# Fitting a minibinder to a chromosome partition protein

The target is the chromosome partition protein from Enterobacterales, possibly a single domain of it.

Target sequence: MKRIRQDIIRTDDPVEAIEQMEIELSRLTEELTSREQKLAISSRSVANIIRKTIQREQNRIRMLNQGLQNVSFGQVEQRTSET

Starting binder: SEAEPLLERLRRTLRVLRRIRREARREGVPKEAMLRIIRRFLNRIVSSYSELAELMERGEVSSEEAREIIDVIIEILDLLEEMLDEVEAAEANQ

All structures and binding outcomes here are predictions, with no measurements behind them.

## The middle of the binder's helices

The first variant changed binder tyrosine 49 to lysine, isoleucine 74 to glycine and glutamate 82 to leucine. On the target, Tyr49 had hydrogen-bonded to Glu22 and the Ile18 backbone, Ile74 had rested against Arg5, Ile8, Ile9 and Met21, and Glu82 had grazed Lys2.

A large predicted gain made this the incumbent, the design to build on. Lys49 formed a salt bridge with target Glu22, while Leu82 had no lasting contact. The binder shifted, bringing its Ile45 and Val46 onto target Leu25 and its Asp78 against the target's backbone. Glycine's small size may have allowed this, though the edits' effects cannot be separated.

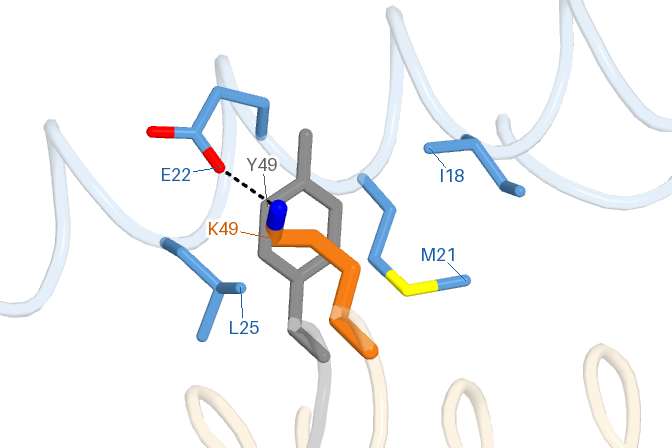
Tyrosine 49 (gray) to lysine (orange), with target Ile18, Met21, Glu22 and Leu25 (blue). These views use one predicted model apiece and draw its polar contacts as dashes; some don't hold up in repeat predictions, and the text doesn't count them.

Next came proline 30 to glutamine, in a loop without steady contacts, and leucine 42 to tyrosine, where leucine had touched target Leu28 and Thr29. Binding was predicted to weaken sharply. No reliable pose emerged; the larger ring may have crowded the target helix.

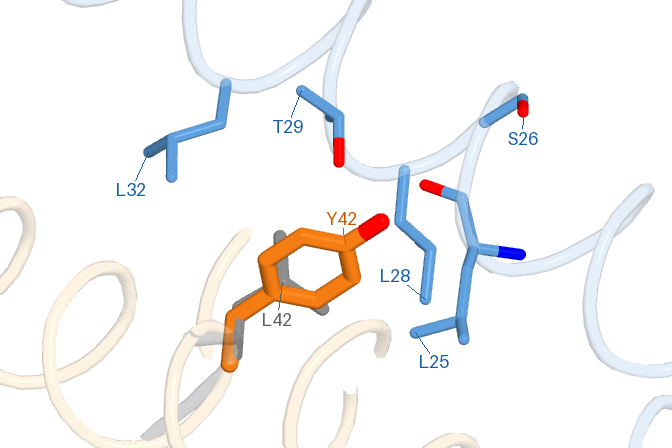
Leucine 42 to tyrosine, overlaid on the incumbent's pose, with target Leu25, Ser26, Leu28, Thr29 and Leu32.

Another variant combined arginine 39 to valine, valine 46 to leucine and glutamate 91 to aspartate. Arg39 had bonded to target Thr33 and Glu36, Val46 had touched Leu25, and Glu91 had paired with Arg35. The predicted loss was large. The binder sat differently, with Val39 against target Thr29 and Ile50, perhaps because valine could not supply arginine's polar anchor.

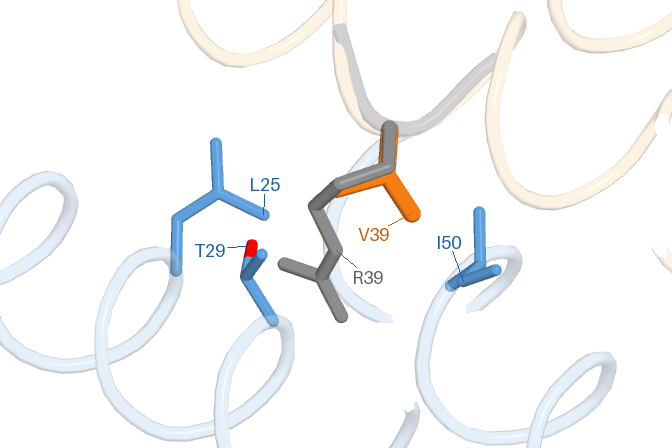
Arginine 39 to valine in the variant's pose, with target Leu25, Thr29 and Ile50.

Lysine 49 to leucine came with aspartate 78 to glutamate and glutamate 88 to glutamine. On the target, Lys49 had paired with Glu22, Asp78 had hydrogen-bonded to the backbone of Arg3, Ile4 and Arg5, and Glu88 had touched Arg35. These edits were predicted to impair binding severely, leaving no dependable pose. Leucine cannot form a salt bridge, and glutamate may be too long for those backbone bonds.

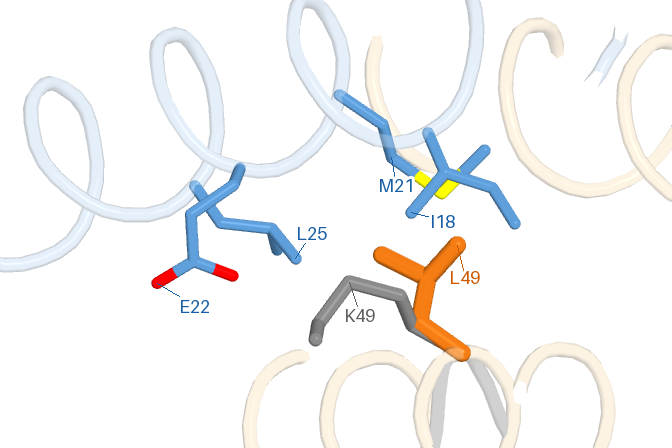
Lysine 49 to leucine, overlaid on the incumbent's pose, with target Ile18, Met21, Glu22 and Leu25.

Leucine 42 to valine, isoleucine 73 to leucine and glutamate 75 to aspartate followed. Leu42 had met target Leu28 and Thr29, Ile73 had touched Met21, and Glu75 had paired with Lys2. Predicted binding fell steeply. In a shifted pose, Leu73 kept its partner, but Val42 lost Thr29 and Asp75 lost steady contact, suggesting that the shorter side chains lacked reach.

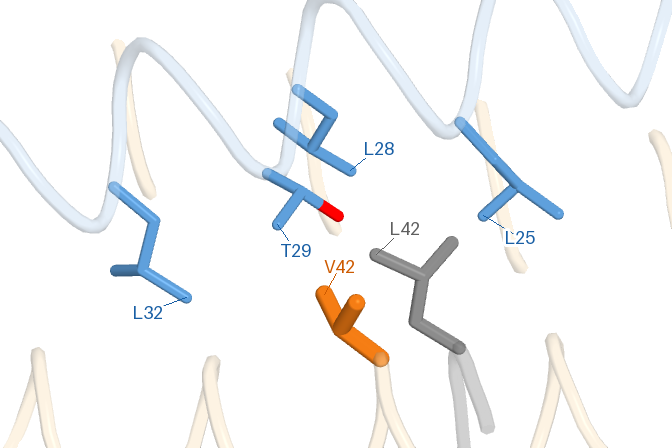
Leucine 42 to valine, with target Leu25, Leu28, Thr29 and Leu32.

## The third helix's acidic residues

Alanine 33 to glycine, at a position without target contacts, accompanied glutamate 91 to tyrosine, where glutamate had paired with target Arg35. Predicted binding was essentially unchanged, and the incumbent stayed. Tyr91 only brushed target Leu39, so the old salt bridge appeared dispensable.

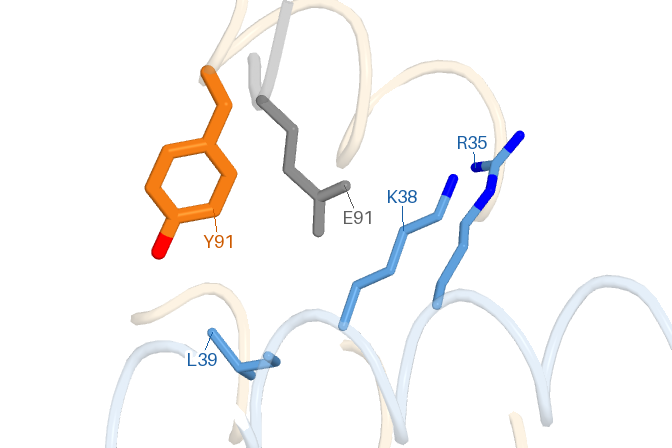
Glutamate 91 to tyrosine, with target Arg35, Lys38 and Leu39.

Alanine 33 to valine was tried with aspartate 78 to glutamate and glutamate 88 to tyrosine. Ala33 had no partner, Asp78 had held the target's backbone, and Glu88 had touched target Arg35. The result was a large predicted loss, without a trustworthy pose. Suspicion again fell on the longer acid at 78.

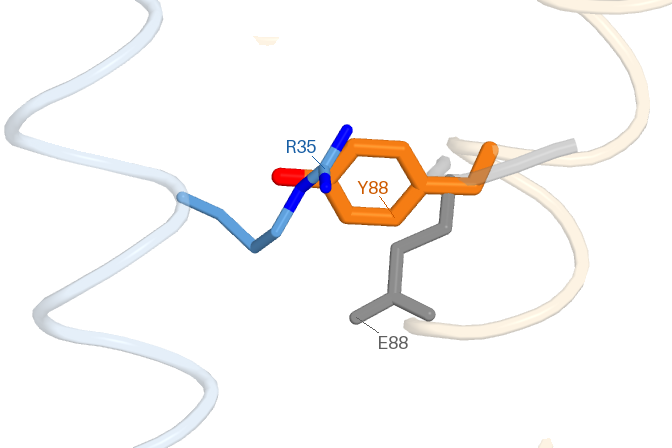
Glutamate 88 to tyrosine, overlaid on the incumbent's pose, with target Arg35.

The next edits were methionine 56 to glutamate, aspartate 71 to glutamate and glutamate 81 to aspartate. Met56 had covered target Pro14, Val15 and Ile18, while Asp71 and Glu81 had paired with target Arg5 and Arg27, respectively. Binding was predicted to weaken. Both salt bridges survived, but Glu56 touched only Pro14; a charge probably suited this hydrophobic patch poorly.

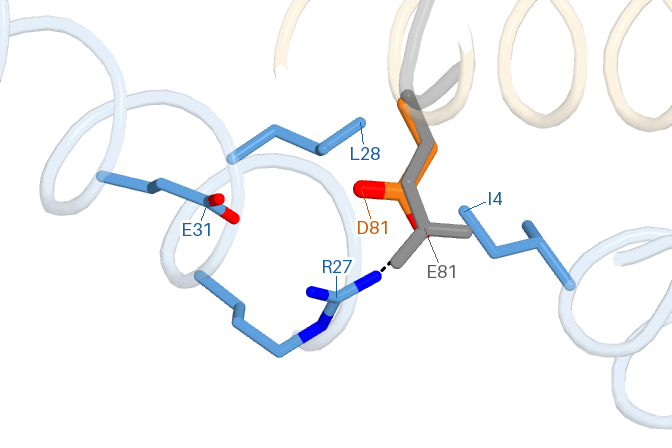
Glutamate 81 to aspartate in the variant's pose, with target Ile4, Arg27, Leu28 and Glu31.

Aspartate 71 to glutamate, at the bridge to target Arg5, returned alongside proline 30 to isoleucine in the noncontacting loop. Predicted binding held level, and neither edit was kept. Glu71 preserved the bridge, suggesting that the previous loss came from position 56 or 81.

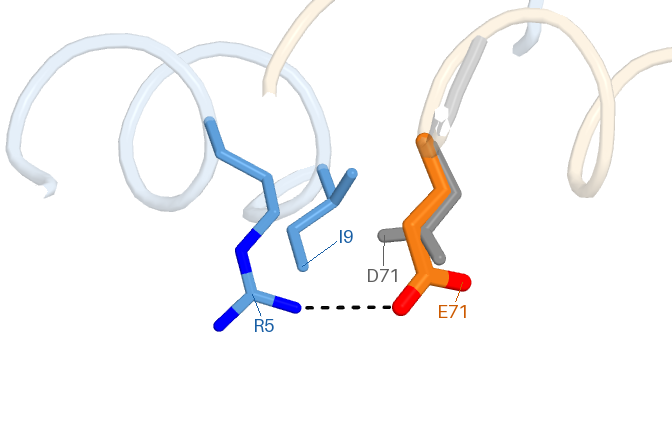
Aspartate 71 to glutamate, with target Arg5 and Ile9.

## Hydrophobic patches and the target's N-terminus

Leucine 35 to alanine, arginine 67 to proline and leucine 77 to glycine came together. On the target, Leu35 had contacted Leu32, Arg35 and Glu36, Arg67 had grazed Asp12, and Leu77 had nestled against Ile4, Leu25 and Leu28. Predicted binding dropped heavily, and the binder could not be placed reliably. The edits removed hydrophobic bulk, and proline and glycine may also have destabilized the third helix.

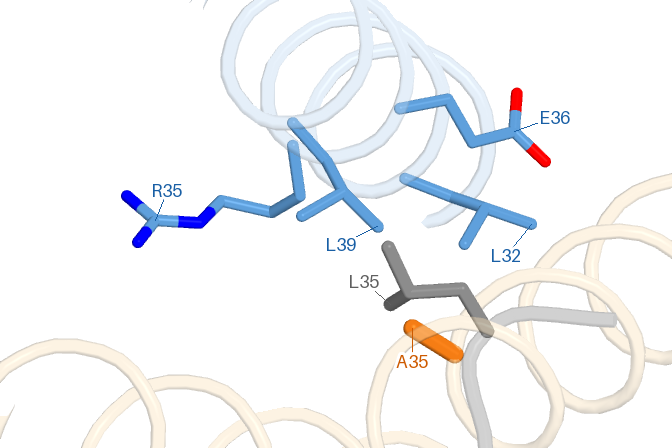
Leucine 35 to alanine, overlaid on the incumbent's pose, with target Leu32, Arg35, Glu36 and Leu39.

Alanine 33 to asparagine joined alanine 66 to isoleucine and aspartate 71 to glycine. Ala33 had no partner, Ala66 had touched target Pro14, and Asp71 had bridged to target Arg5. The combination was predicted to impair binding greatly. The bridge vanished, and although Ile66 still met Pro14, the pose shifted and binder Lys49 and Leu52 lost target Ile18. Bulk at 66 may have pried this end away.

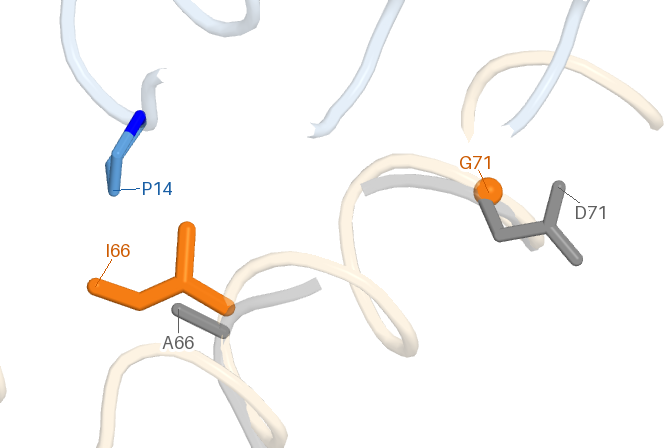
Alanine 66 to isoleucine and aspartate 71 to glycine in the variant's pose, with target Pro14.

Alanine 66 to leucine and aspartate 78 to glutamate revisited the contacts with target Pro14 and the N-terminal backbone. A large predicted loss followed. Glu78 lost the backbone hydrogen bonds, merely skimming target Ile4 and Arg5. As with isoleucine at 66, binder Lys49 and Leu52 left target Ile18 and binder Met56 left Pro14, so both edits plausibly contributed.

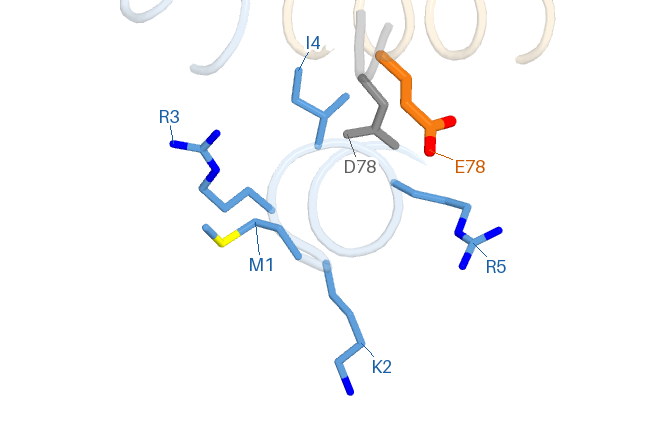
Aspartate 78 to glutamate, with target Met1 through Arg5.

Another variant made leucine 35 to isoleucine, isoleucine 70 to methionine and aspartate 78 to asparagine its edits. On the target, Leu35 had touched Leu32, Arg35 and Glu36, Ile70 had sat among Ile8, Pro14, Ala17 and Met21, and Asp78 had gripped the backbone. Binding was predicted to be far weaker. With no credible pose, the cause remained unclear, though exact shape or the charge at 78 may matter.

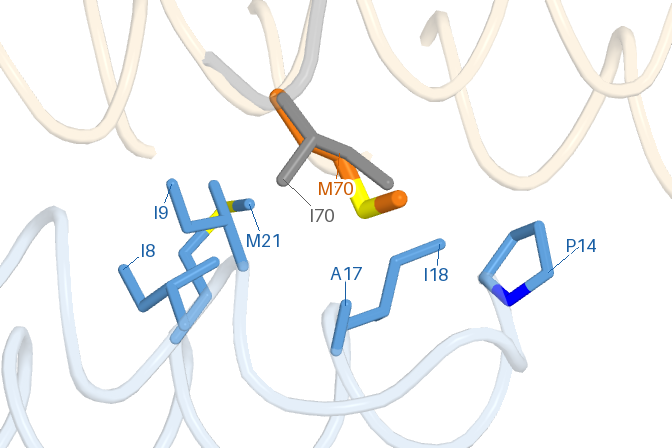
Isoleucine 70 to methionine, overlaid on the incumbent's pose, with target Ile8, Ile9, Pro14, Ala17, Ile18 and Met21.

Then came glycine 74 to serine, leucine 77 to methionine and glutamate 81 to lysine. Gly74 had grazed target Arg5 and Ile8, Leu77 had met Ile4, Leu25 and Leu28, and Glu81 had paired with Arg27 near the like-charged Glu31. Predicted binding scarcely moved, so the incumbent remained. Ser74 settled against Arg5 and Ile8, Met77 kept hydrophobic contact, and Lys81 bridged to target Glu31, apparently trading one charge pair for another.

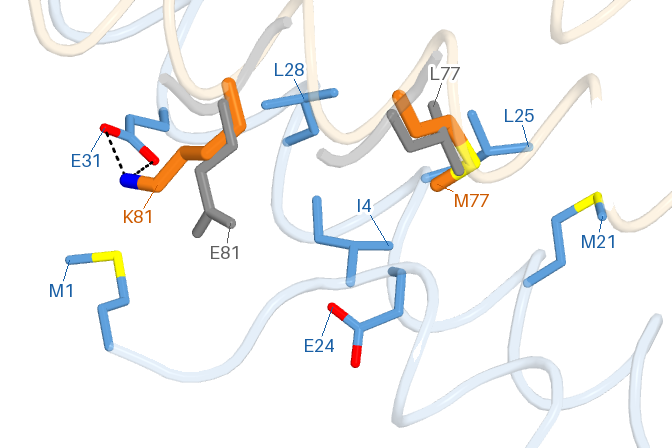
Leucine 77 to methionine and glutamate 81 to lysine, with target residues including Ile4, Met21, Leu25 and Glu31.

Aspartate 78 to leucine was paired with leucine 84 to phenylalanine. Asp78 had bonded to the target's backbone, and Leu84 had leaned on target Glu31, Leu32 and Arg35. The predicted loss was severe, with no convincing pose. Leucine's side chain cannot accept hydrogen bonds, a likely cause, although the added ring may also have hurt.

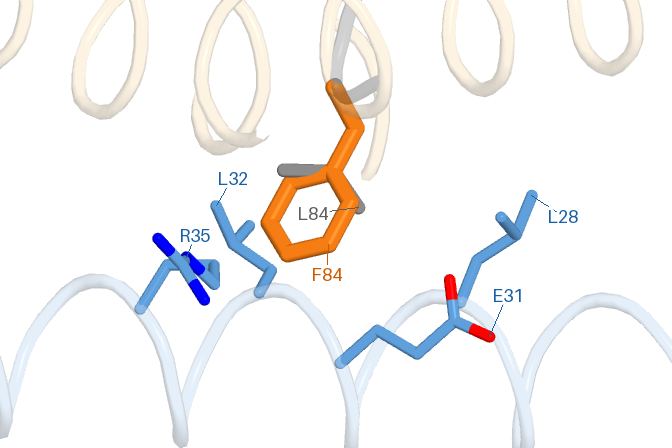
Leucine 84 to phenylalanine, overlaid on the incumbent's pose, with target Leu28, Glu31, Leu32 and Arg35.

## The edges of the interface

Proline 30 to asparagine, leucine 35 to arginine and alanine 66 to methionine were tested together. Pro30 had no steady partner, Leu35 had covered the patch around target Leu32, and Ala66 had touched target Pro14. They were predicted to weaken binding greatly, and the pose was uncertain. Repulsion from target Arg35 or crowding at Pro14 could explain it.

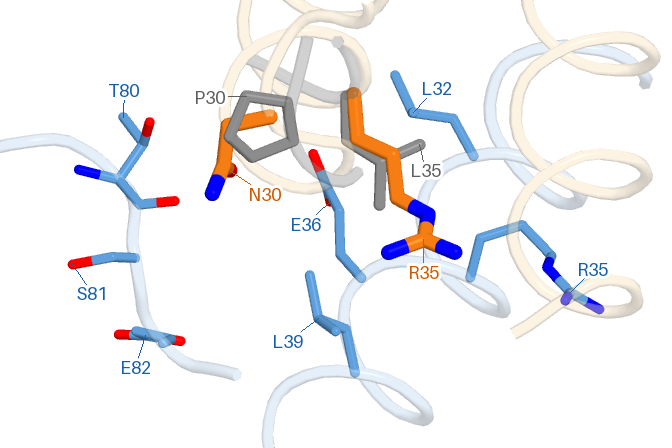
Leucine 35 to arginine and proline 30 to asparagine, overlaid on the incumbent's pose, with target residues including Leu32, Arg35, Glu36 and Leu39.

Lysine 31 to leucine accompanied serine 63 to arginine. Lys31 had brushed target Leu39, and Ser63 had made no lasting contact. The pair was predicted to improve binding and became the incumbent. Leu31 still only brushed Leu39, whereas Arg63 hydrogen-bonded to the backbone of target Asp12 and lay against Pro14. Arginine's reach was the likelier explanation, though neither edit was tested alone.

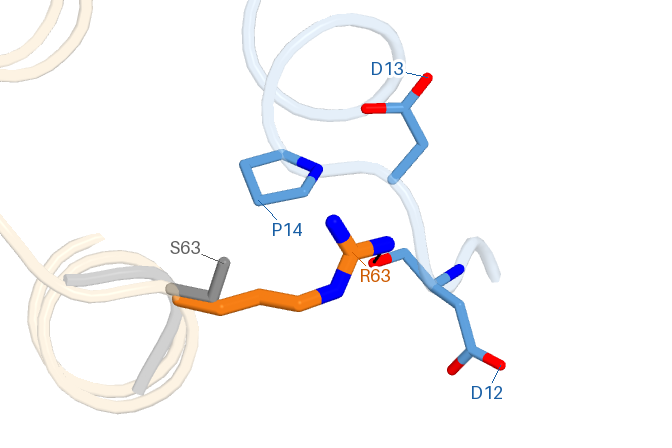
Serine 63 to arginine, with target Asp12, Asp13 and Pro14.

## The whole interface

That variant was the best overall, a large predicted gain over the start. It carried Leu31, Lys49, Arg63, Gly74 and Leu82.

Final binder: SEAEPLLERLRRTLRVLRRIRREARREGVPLEAMLRIIRRFLNRIVSSKSELAELMERGEVSREEAREIIDVIGEILDLLELMLDEVEAAEANQ

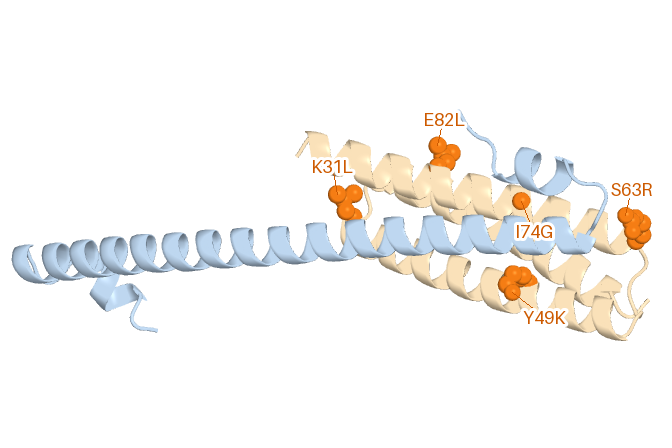
The final complex, with the target pale blue, the binder pale orange and the changed side chains as orange spheres.

The predictions favor a hydrophobic stripe, including binder Leu35, Leu42, Met56, Ile70 and Leu77, against the target's nonpolar helical faces. Around it, they favor complementary charges: binder Arg39, Lys49 and an acid at 71 opposite target Glu36, Glu22 and Arg5, respectively. Binder Asp78 and Arg63 add hydrogen bonds to the target's backbone. Position 66 appears to need a small residue, and 74 accommodates glycine or serine, while 81 and 91 seem more forgiving.

Because edits came in groups, individual lessons remain inferences. Still, the predictions argue against enlarging Ala66, shrinking or charging the hydrophobic stripe, and especially replacing Asp78: every variant that did so suffered a large predicted loss.